Q: A phenylalanine in a loop marks this site on an AA1-like domain-containing protein from Leotiomycetes.

The target: MRPNILLALLSSTSIATATTFTAFPTTLTCNLASGTATFTTSELESIASAGVKETPFEKSASNTGSGRCQKINLPYYSSDLGKGAGQLYFVYDSKAKNIEFCTADTPSLTGGYPDTCDF

The starting minibinder, 75 residues long: QKIFPLRAKGKSYEENKAILEKQLEQSSNEKFKKLLKELIEQMEENKENYEEVVQAFFAQASLPEKTMLAHLLYQ

The two are predicted to dock like this:
């Protein structure tokens, strides 16, 4: 065994843990005036992975008004879905490296309220 | 053109203002805090028509800000 080979083996054991995802839907469909926009799990996870590198919308989801992440004491993010579809909302546990899907809504209004995308 | 459903919940001016003031204290989002400060000021200046003030701010808010306002005031 050569010293350089030993160093290479030790460096390969220093790995970052992969981000995990909780409650992301198989399909997200947003209904717009122009038609529907559909997102796969992989697309949503990619959007959320980029979004947690930005400033959260709130430092805690625990004081948001409603949704499945209400009362979760984790940073709350809002990221653009793209395609003019609306916003994706999620929380990030940086210690666990876990992103949890909360909801998504669209600029379309029903009764003065942003429409929730289907998931 | 959309009517924010504030009246349907029966909350008073004071109740709605207190909810917004609490969120202003709790929010970590500087853009949203600026919106809340301006909204509260306009509500105080136009107390008799505060619902129209809320509607106007709602109409111009970003989508995540609209969602927060609706959840705070509709509940």

How are its variants judged?

A: Every structure and every verdict on binding is computed, not measured. Each variant is compared with the current lead, initially the starting design.

Q: Hypothetically, would S28F+K66R+Q75E make binding worse or better?

A: Much worse, as predicted, with no reliable pose. The binder's loop residue Ser28 hydrogen-bonds to target Glu58 and Lys59, which phenylalanine's ring cannot do. Lys66 lies against target Pro114, while Gln75 only grazes the target. The blame can't be divided.

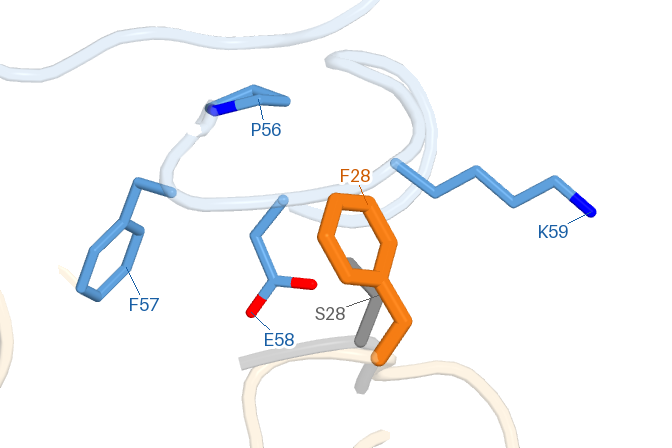
S28F beside target Phe57, Glu58 and Lys59, with the old side chain gray, the new one orange and target residues blue. Dashes in these pictures mark polar contacts in a single prediction; the text goes by what most predictions agree on, which may be fewer bonds.

Q: Tighter or looser after I3V+S27A?

A: Looser, by prediction. Alanine lacks the hydroxyl that Ser27 offers target Glu58, and the binder's neighboring Ser28 and Asn29 lose backbone hydrogen bonds too. Ile3 is marginal, so loosening of this loop is the likelier cause.

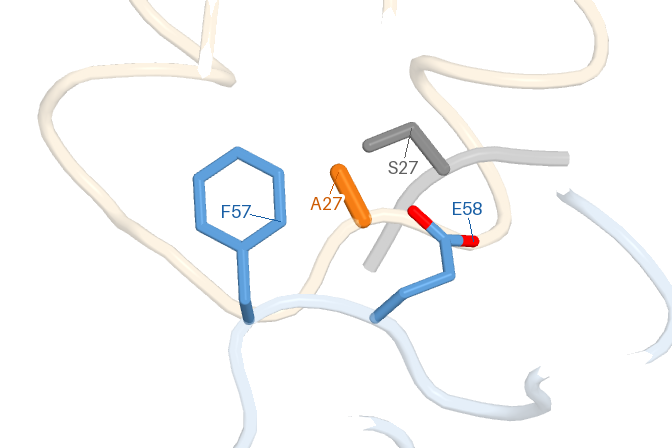
S27A near target Phe57 and Glu58.

Q: Does P5K+F58Y+Y74G do anything to binding?

A: Yes, it strengthens predicted binding and becomes the current lead. In binder helix 3, Tyr58 still rests on target Gly112 and adds a hydrogen bond to its backbone. Lys5, with the backbone NH that proline lacks, bonds to target Tyr113. These gains may outweigh the ring packing on that tyrosine lost with Y74G.

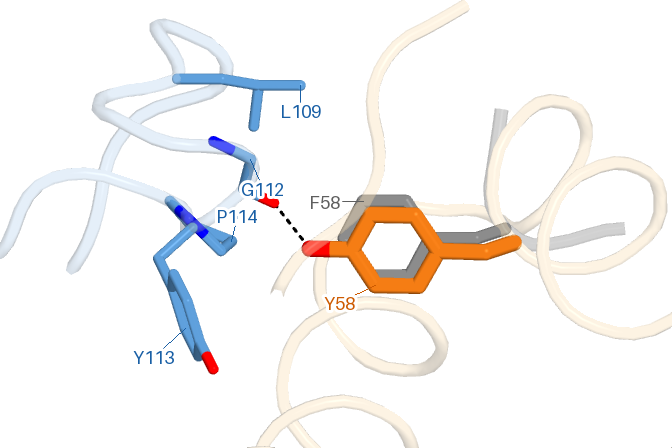
F58Y beside target Gly112, Tyr113 and Pro114.

Q: Would F4M+N29D+A70G hurt or help?

A: It hurts the prediction badly, leaving no dependable pose. Binder Phe4 and Ala70 both lean on target Tyr113, and Asn29 bonds to the backbone of target Phe57. Losing a ring, adding charge near target Glu58 or putting glycine in a helix could each be responsible.

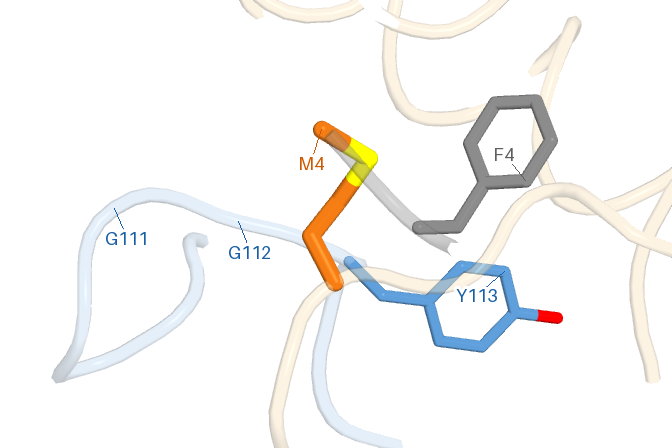
F4M near target Gly112 and Tyr113.

Q: Tighter or looser with L63Q+E65V?

A: Far looser in the model, which finds no convincing pose. Leu63, in binder helix 4, nestles among target Gly86, Gln87, Asp105, Thr106, Pro107 and Pro114, a niche that probably suits a nonpolar side chain. But Glu65, against target Phe57, changes too.

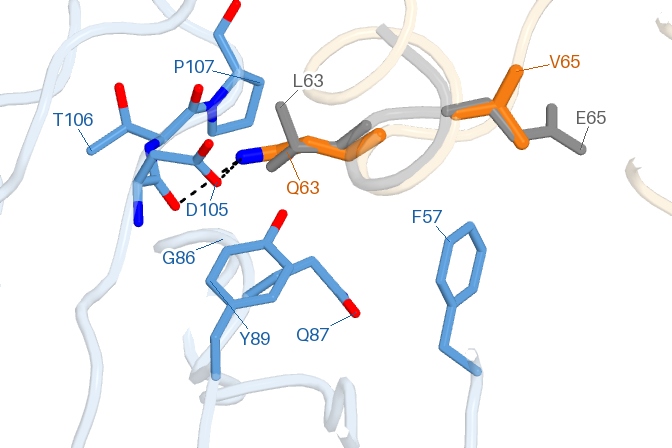
L63Q+E65V with target Phe57, Gln87, Asp105 and Pro107.

Q: Does N29K+Y58V+P64H+H71Y affect binding?

A: Yes, it greatly weakens predicted binding, and no pose is trustworthy. In the lead, Asn29 and Pro64 touch target Phe57, while Tyr58 and His71 hydrogen-bond to target Gly112 and Ser66, respectively. Too much changes to single out a cause.

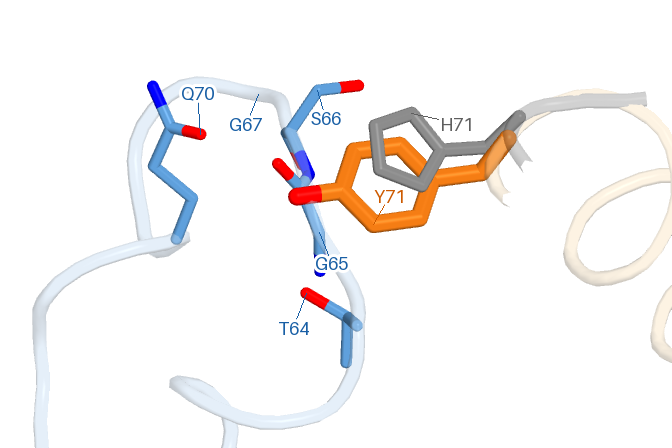
H71Y near target Gly65 and Ser66, laid onto the earlier design's pose.

Q: Hypothetically, is Q23R+F32Y+L63V+A70V worse or better?

A: Much worse, the prediction says, and the binder shifts. Arg23 keeps the bond to target Asn63, but Tyr32 hardly touches anything and Val70 leaves target Tyr113. Val63 reaches only target Pro107 and Leu109, suggesting it is too short for leucine's niche.

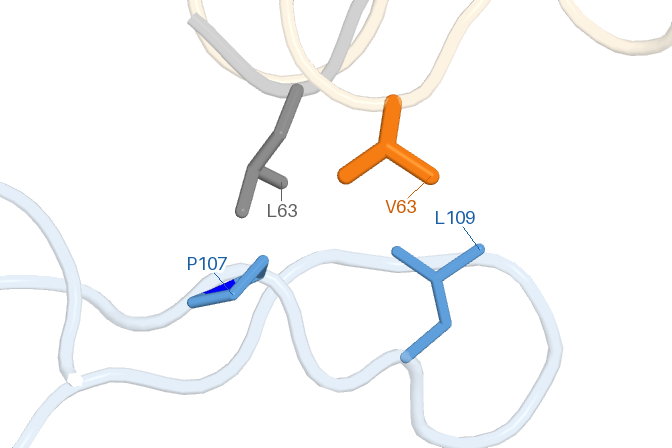
L63V near target Pro107 and Leu109, with the old binder laid onto the new pose.

Q: Tighter or looser after S28M+F32N+M68L?

A: Looser, as modelled. Met28 trades serine's hydrogen bonds for packing on target Pro56 and Lys59, and Asn32 bonds to the backbone of target Phe57. Leu68, however, only brushes that phenylalanine, where methionine lies against both it and target Thr64. That lost packing may be the cost.

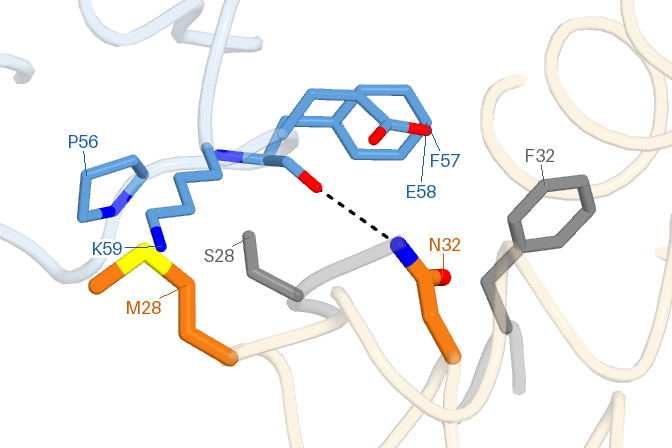
S28M+F32N beside target Pro56, Phe57 and Lys59.

Q: Does F4H+Q26N make any difference?

A: Yes, it weakens the computed binding. His4 moves from target Gly112 and Tyr113 to Leu109, and binder Lys5 loses its backbone bond. The shorter Asn26, in helix 1, scarcely reaches target Asn63. Either mutation could account for it.

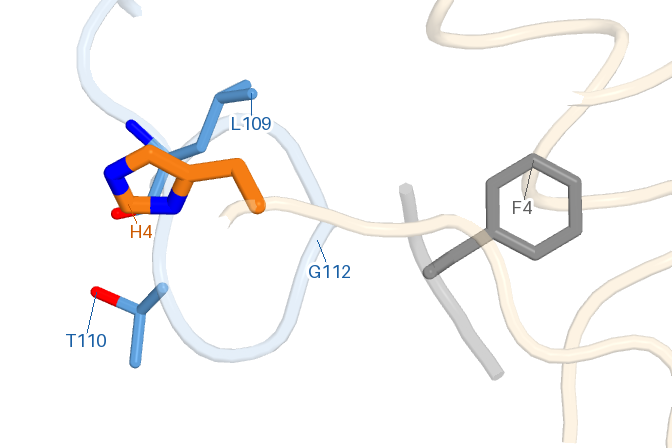
F4H near target Leu109 and Gly112, with the old binder laid onto the new pose.

Q: Would F4Y+L63S be worse or better?

A: Worse, by prediction, with a shifted pose. Small, polar Ser63 keeps only target Gln87 from leucine's niche. Tyr4 drifts off target Gly112 and Tyr113, and binder Tyr58 loses its hold as well. An underfilled niche is a plausible cause.

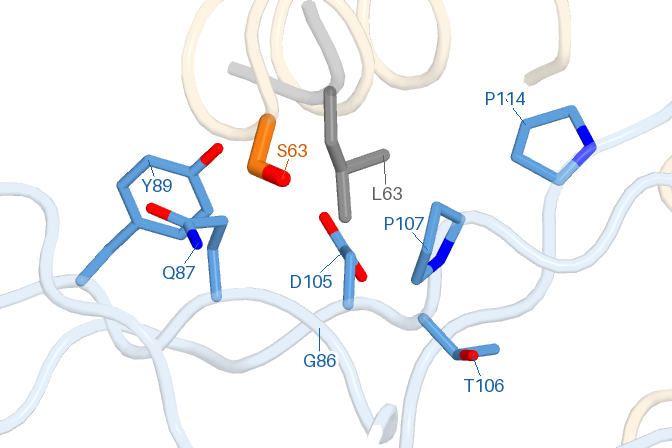
L63S among target Gln87, Asp105, Pro107 and Pro114.

Q: Tighter or looser with K2G+E65R+T67I+M68I?

A: Predicted far looser, without a credible pose. Binder Thr67 hydrogen-bonds to target Tyr89 and Asp105, which isoleucine's side chain cannot do. Glu65 and Met68, both against target Phe57, change alongside the peripheral Lys2, so the cause stays uncertain.

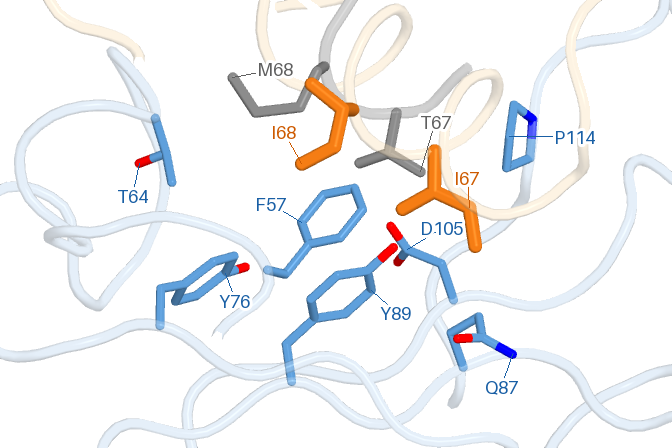
T67I+M68I near target Phe57, Tyr89 and Asp105.

Q: Does S27Y+E65M+T67Y+Q75R change binding?

A: Yes, it sharply weakens it in the model, and no pose holds up. Bulky tyrosines replace the small hydroxyl side chains bonding to target Glu58, Tyr89 and Asp105, so crowding is possible. Glu65's packing on target Phe57 and Gln75's backbone bond to target Tyr113 are also at stake.

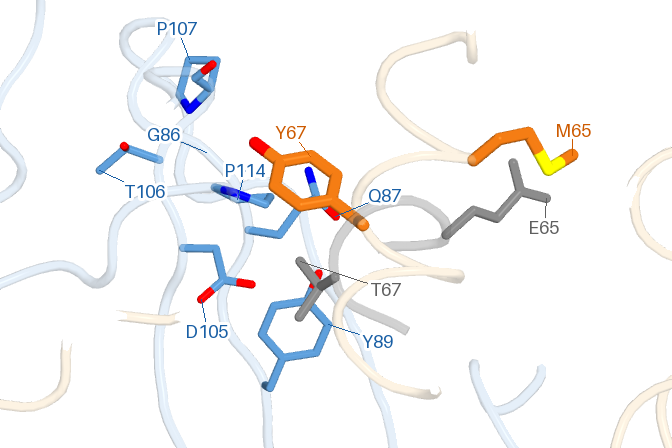
T67Y+E65M near target Gln87, Tyr89 and Asp105.

Q: Hypothetically, would S27D+P64I+T67I harm or improve it?

A: The predicted harm is large, again with no reliable pose. Asp27 would bring a negative charge toward target Glu58, and Ile67 gives up threonine's hydrogen bonds. Ile64 replaces a compact proline fitted against target Phe57, Ser78 and Gln87.

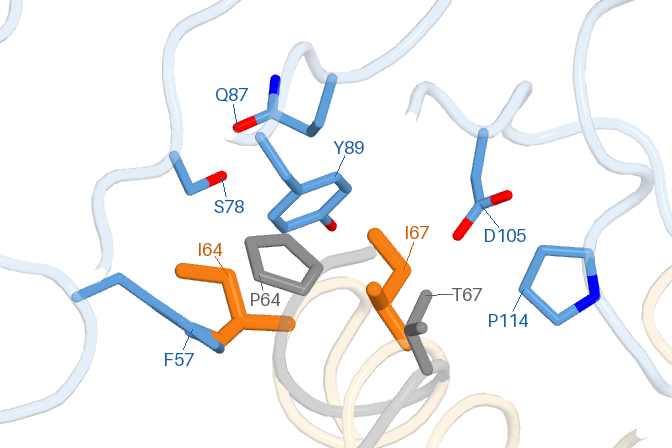
P64I+T67I near target Phe57, Ser78, Tyr89 and Asp105.

Q: Tighter or looser after Q26N+S28L?

A: Tighter, by prediction, making this the current lead. Leu28 lies against target Pro56, Glu58 and Lys59 and pairs backbone to backbone with target Phe57, while Asn26 pairs likewise with Lys59. Packing and main-chain bonds seem to more than replace serine's bonds. Q26N also appears in a losing variant, so its value may depend on its partner.

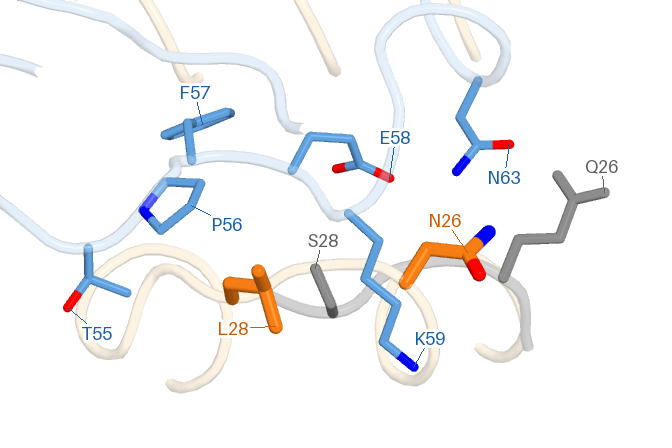
S28L+Q26N along target Pro56, Phe57, Lys59 and Asn63.

Q: Does L28D+F32W+A70I do anything?

A: Yes, it weakens predicted binding greatly. Asp28 gains a salt bridge to target Lys59 but loses leucine's broader packing and backbone pairing. Trp32 still meets target Phe57, and Ile70 meets target Tyr113 and Pro114. An exposed salt bridge is probably poor compensation.

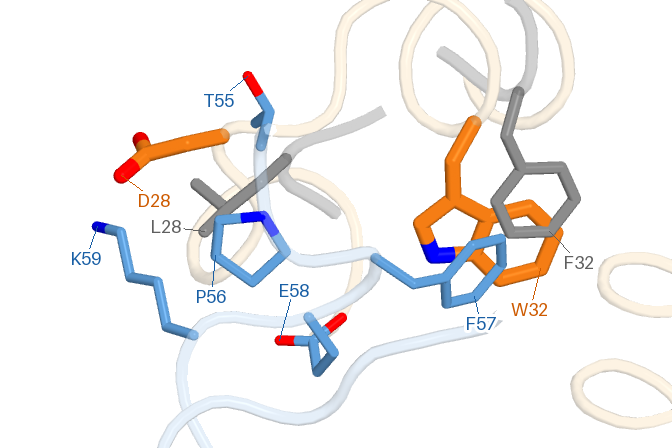
L28D+F32W beside target Pro56, Phe57 and Lys59.

Q: Would L6I+S27T+T67H+L72N be worse or better?

A: Better in the prediction, and it becomes the current lead. His67 keeps a hydrogen bond to target Asp105, adds one to target Tyr76 and rests on target Tyr89, as a polar ring can. Asn72 reaches the backbone of target Asn63 and Thr64, where leucine makes no lasting contact, and Thr27 bonds to the backbone of target Phe57. Ile6 stays clear. No mutation earns the credit alone.

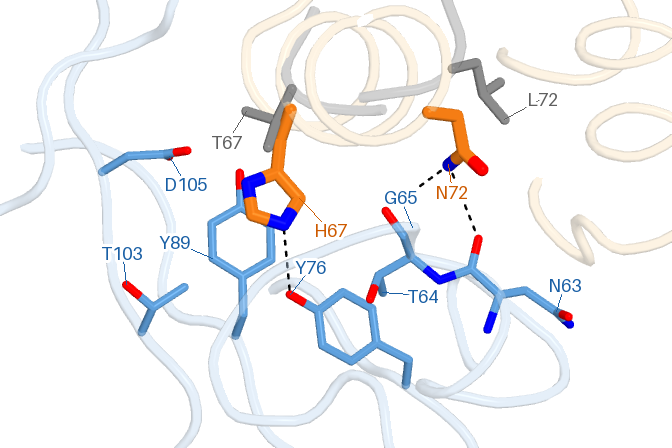
T67H+L72N with target Asn63, Thr64, Tyr76 and Asp105.

Q: Tighter or looser with L63Q+P64M?

A: Far looser, as computed. Gln63 hydrogen-bonds to target Asp105 but no longer packs on target Gly86, Gln87 or Pro114. Met64 keeps target Phe57 while swapping Gln87 for Ser78. The new bond apparently can't repay the lost fit.

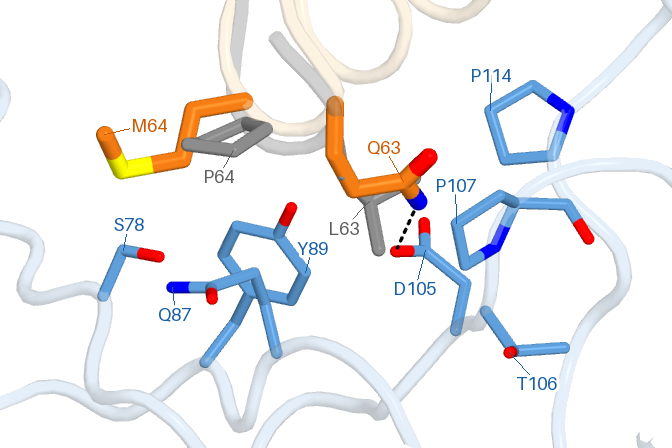
L63Q+P64M among target Ser78, Gln87, Asp105 and Pro107.

Q: Does K5Q+L28E+P64M+H67L affect binding?

A: Yes, predicted binding falls steeply, with no convincing pose. Lys5 is now marginal, but Glu28 puts charge near target Glu58, Met64 replaces the compact proline, and Leu67 cannot bond to target Tyr76 or Asp105. Any of these might matter.

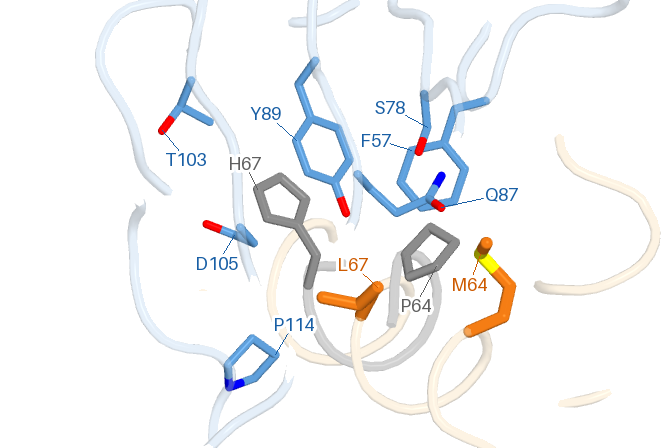
H67L+P64M near target Phe57, Tyr89 and Asp105.

Q: Hypothetically, is N29R+P64Y+H67Y+N72L worse or better?

A: Much worse, by prediction, with no dependable pose. Larger side chains replace Asn29 and Pro64 against target Phe57, and His67 against target Tyr89, perhaps crowding the site. Leu72 also forfeits asparagine's bonds to the target backbone.

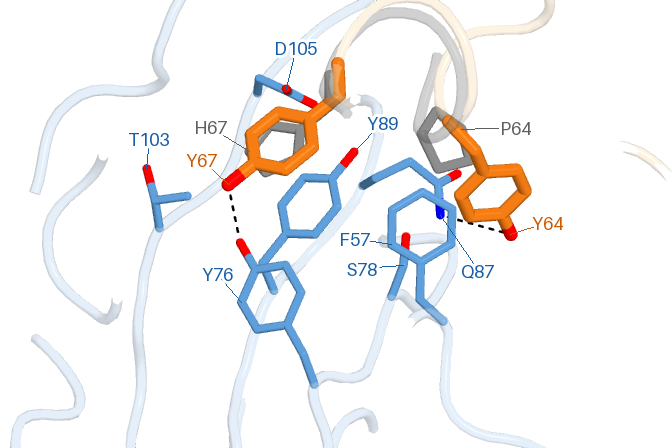
H67Y+P64Y near target Phe57, Tyr76, Tyr89 and Asp105.

Q: Which design is best overall?

A: The one combining P5K+F58Y+Y74G, Q26N+S28L and L6I+S27T+T67H+L72N. It is predicted to bind far better than the start, with a confidently modelled interface.

Its sequence: QKIFKIRAKGKSYEENKAILEKQLENTLNEKFKKLLKELIEQMEENKENYEEVVQAFYAQASLPEKHMLAHNLGQ

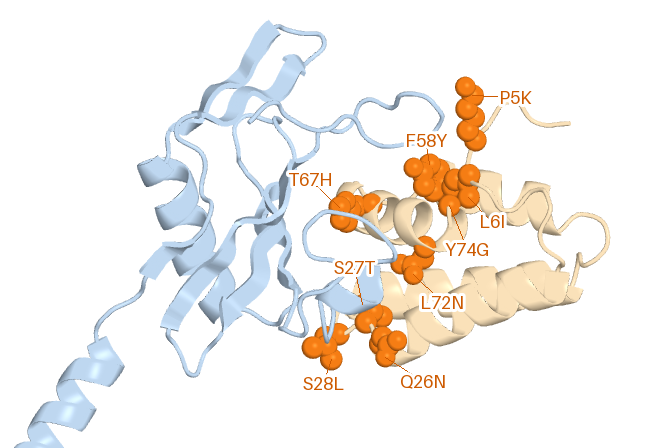
The final complex, target pale blue and binder pale orange, with side chains that differ from the start as orange spheres.

Q: What does this target want from a binder?

A: The predictions favor a helix and a loop closing around target Phe57. On binder helix 4, they favor Leu63 filling the niche by target Pro107 and Pro114, compact Pro64 and flexible Met68 against Phe57, and small Ala70 against target Tyr113. Position 67 suits a modest hydrogen-bonding side chain for target Asp105, preferably histidine, while polar His71 and Asn72 reach the target's Asn63 to Ser66 stretch.

In the binder's loop, they favor a small hydroxyl at 27 and leucine at 28, with backbone pairing to target Phe57 and Lys59. Binder Phe4 and Tyr58 supply rings against target Gly112.

They disfavor shorter or polar residues at binder position 63, anything bulkier at 64, aliphatic residues or tyrosine at 67, and acids at 27 or 28. Since mutations always come in groups, each of these preferences is an inference.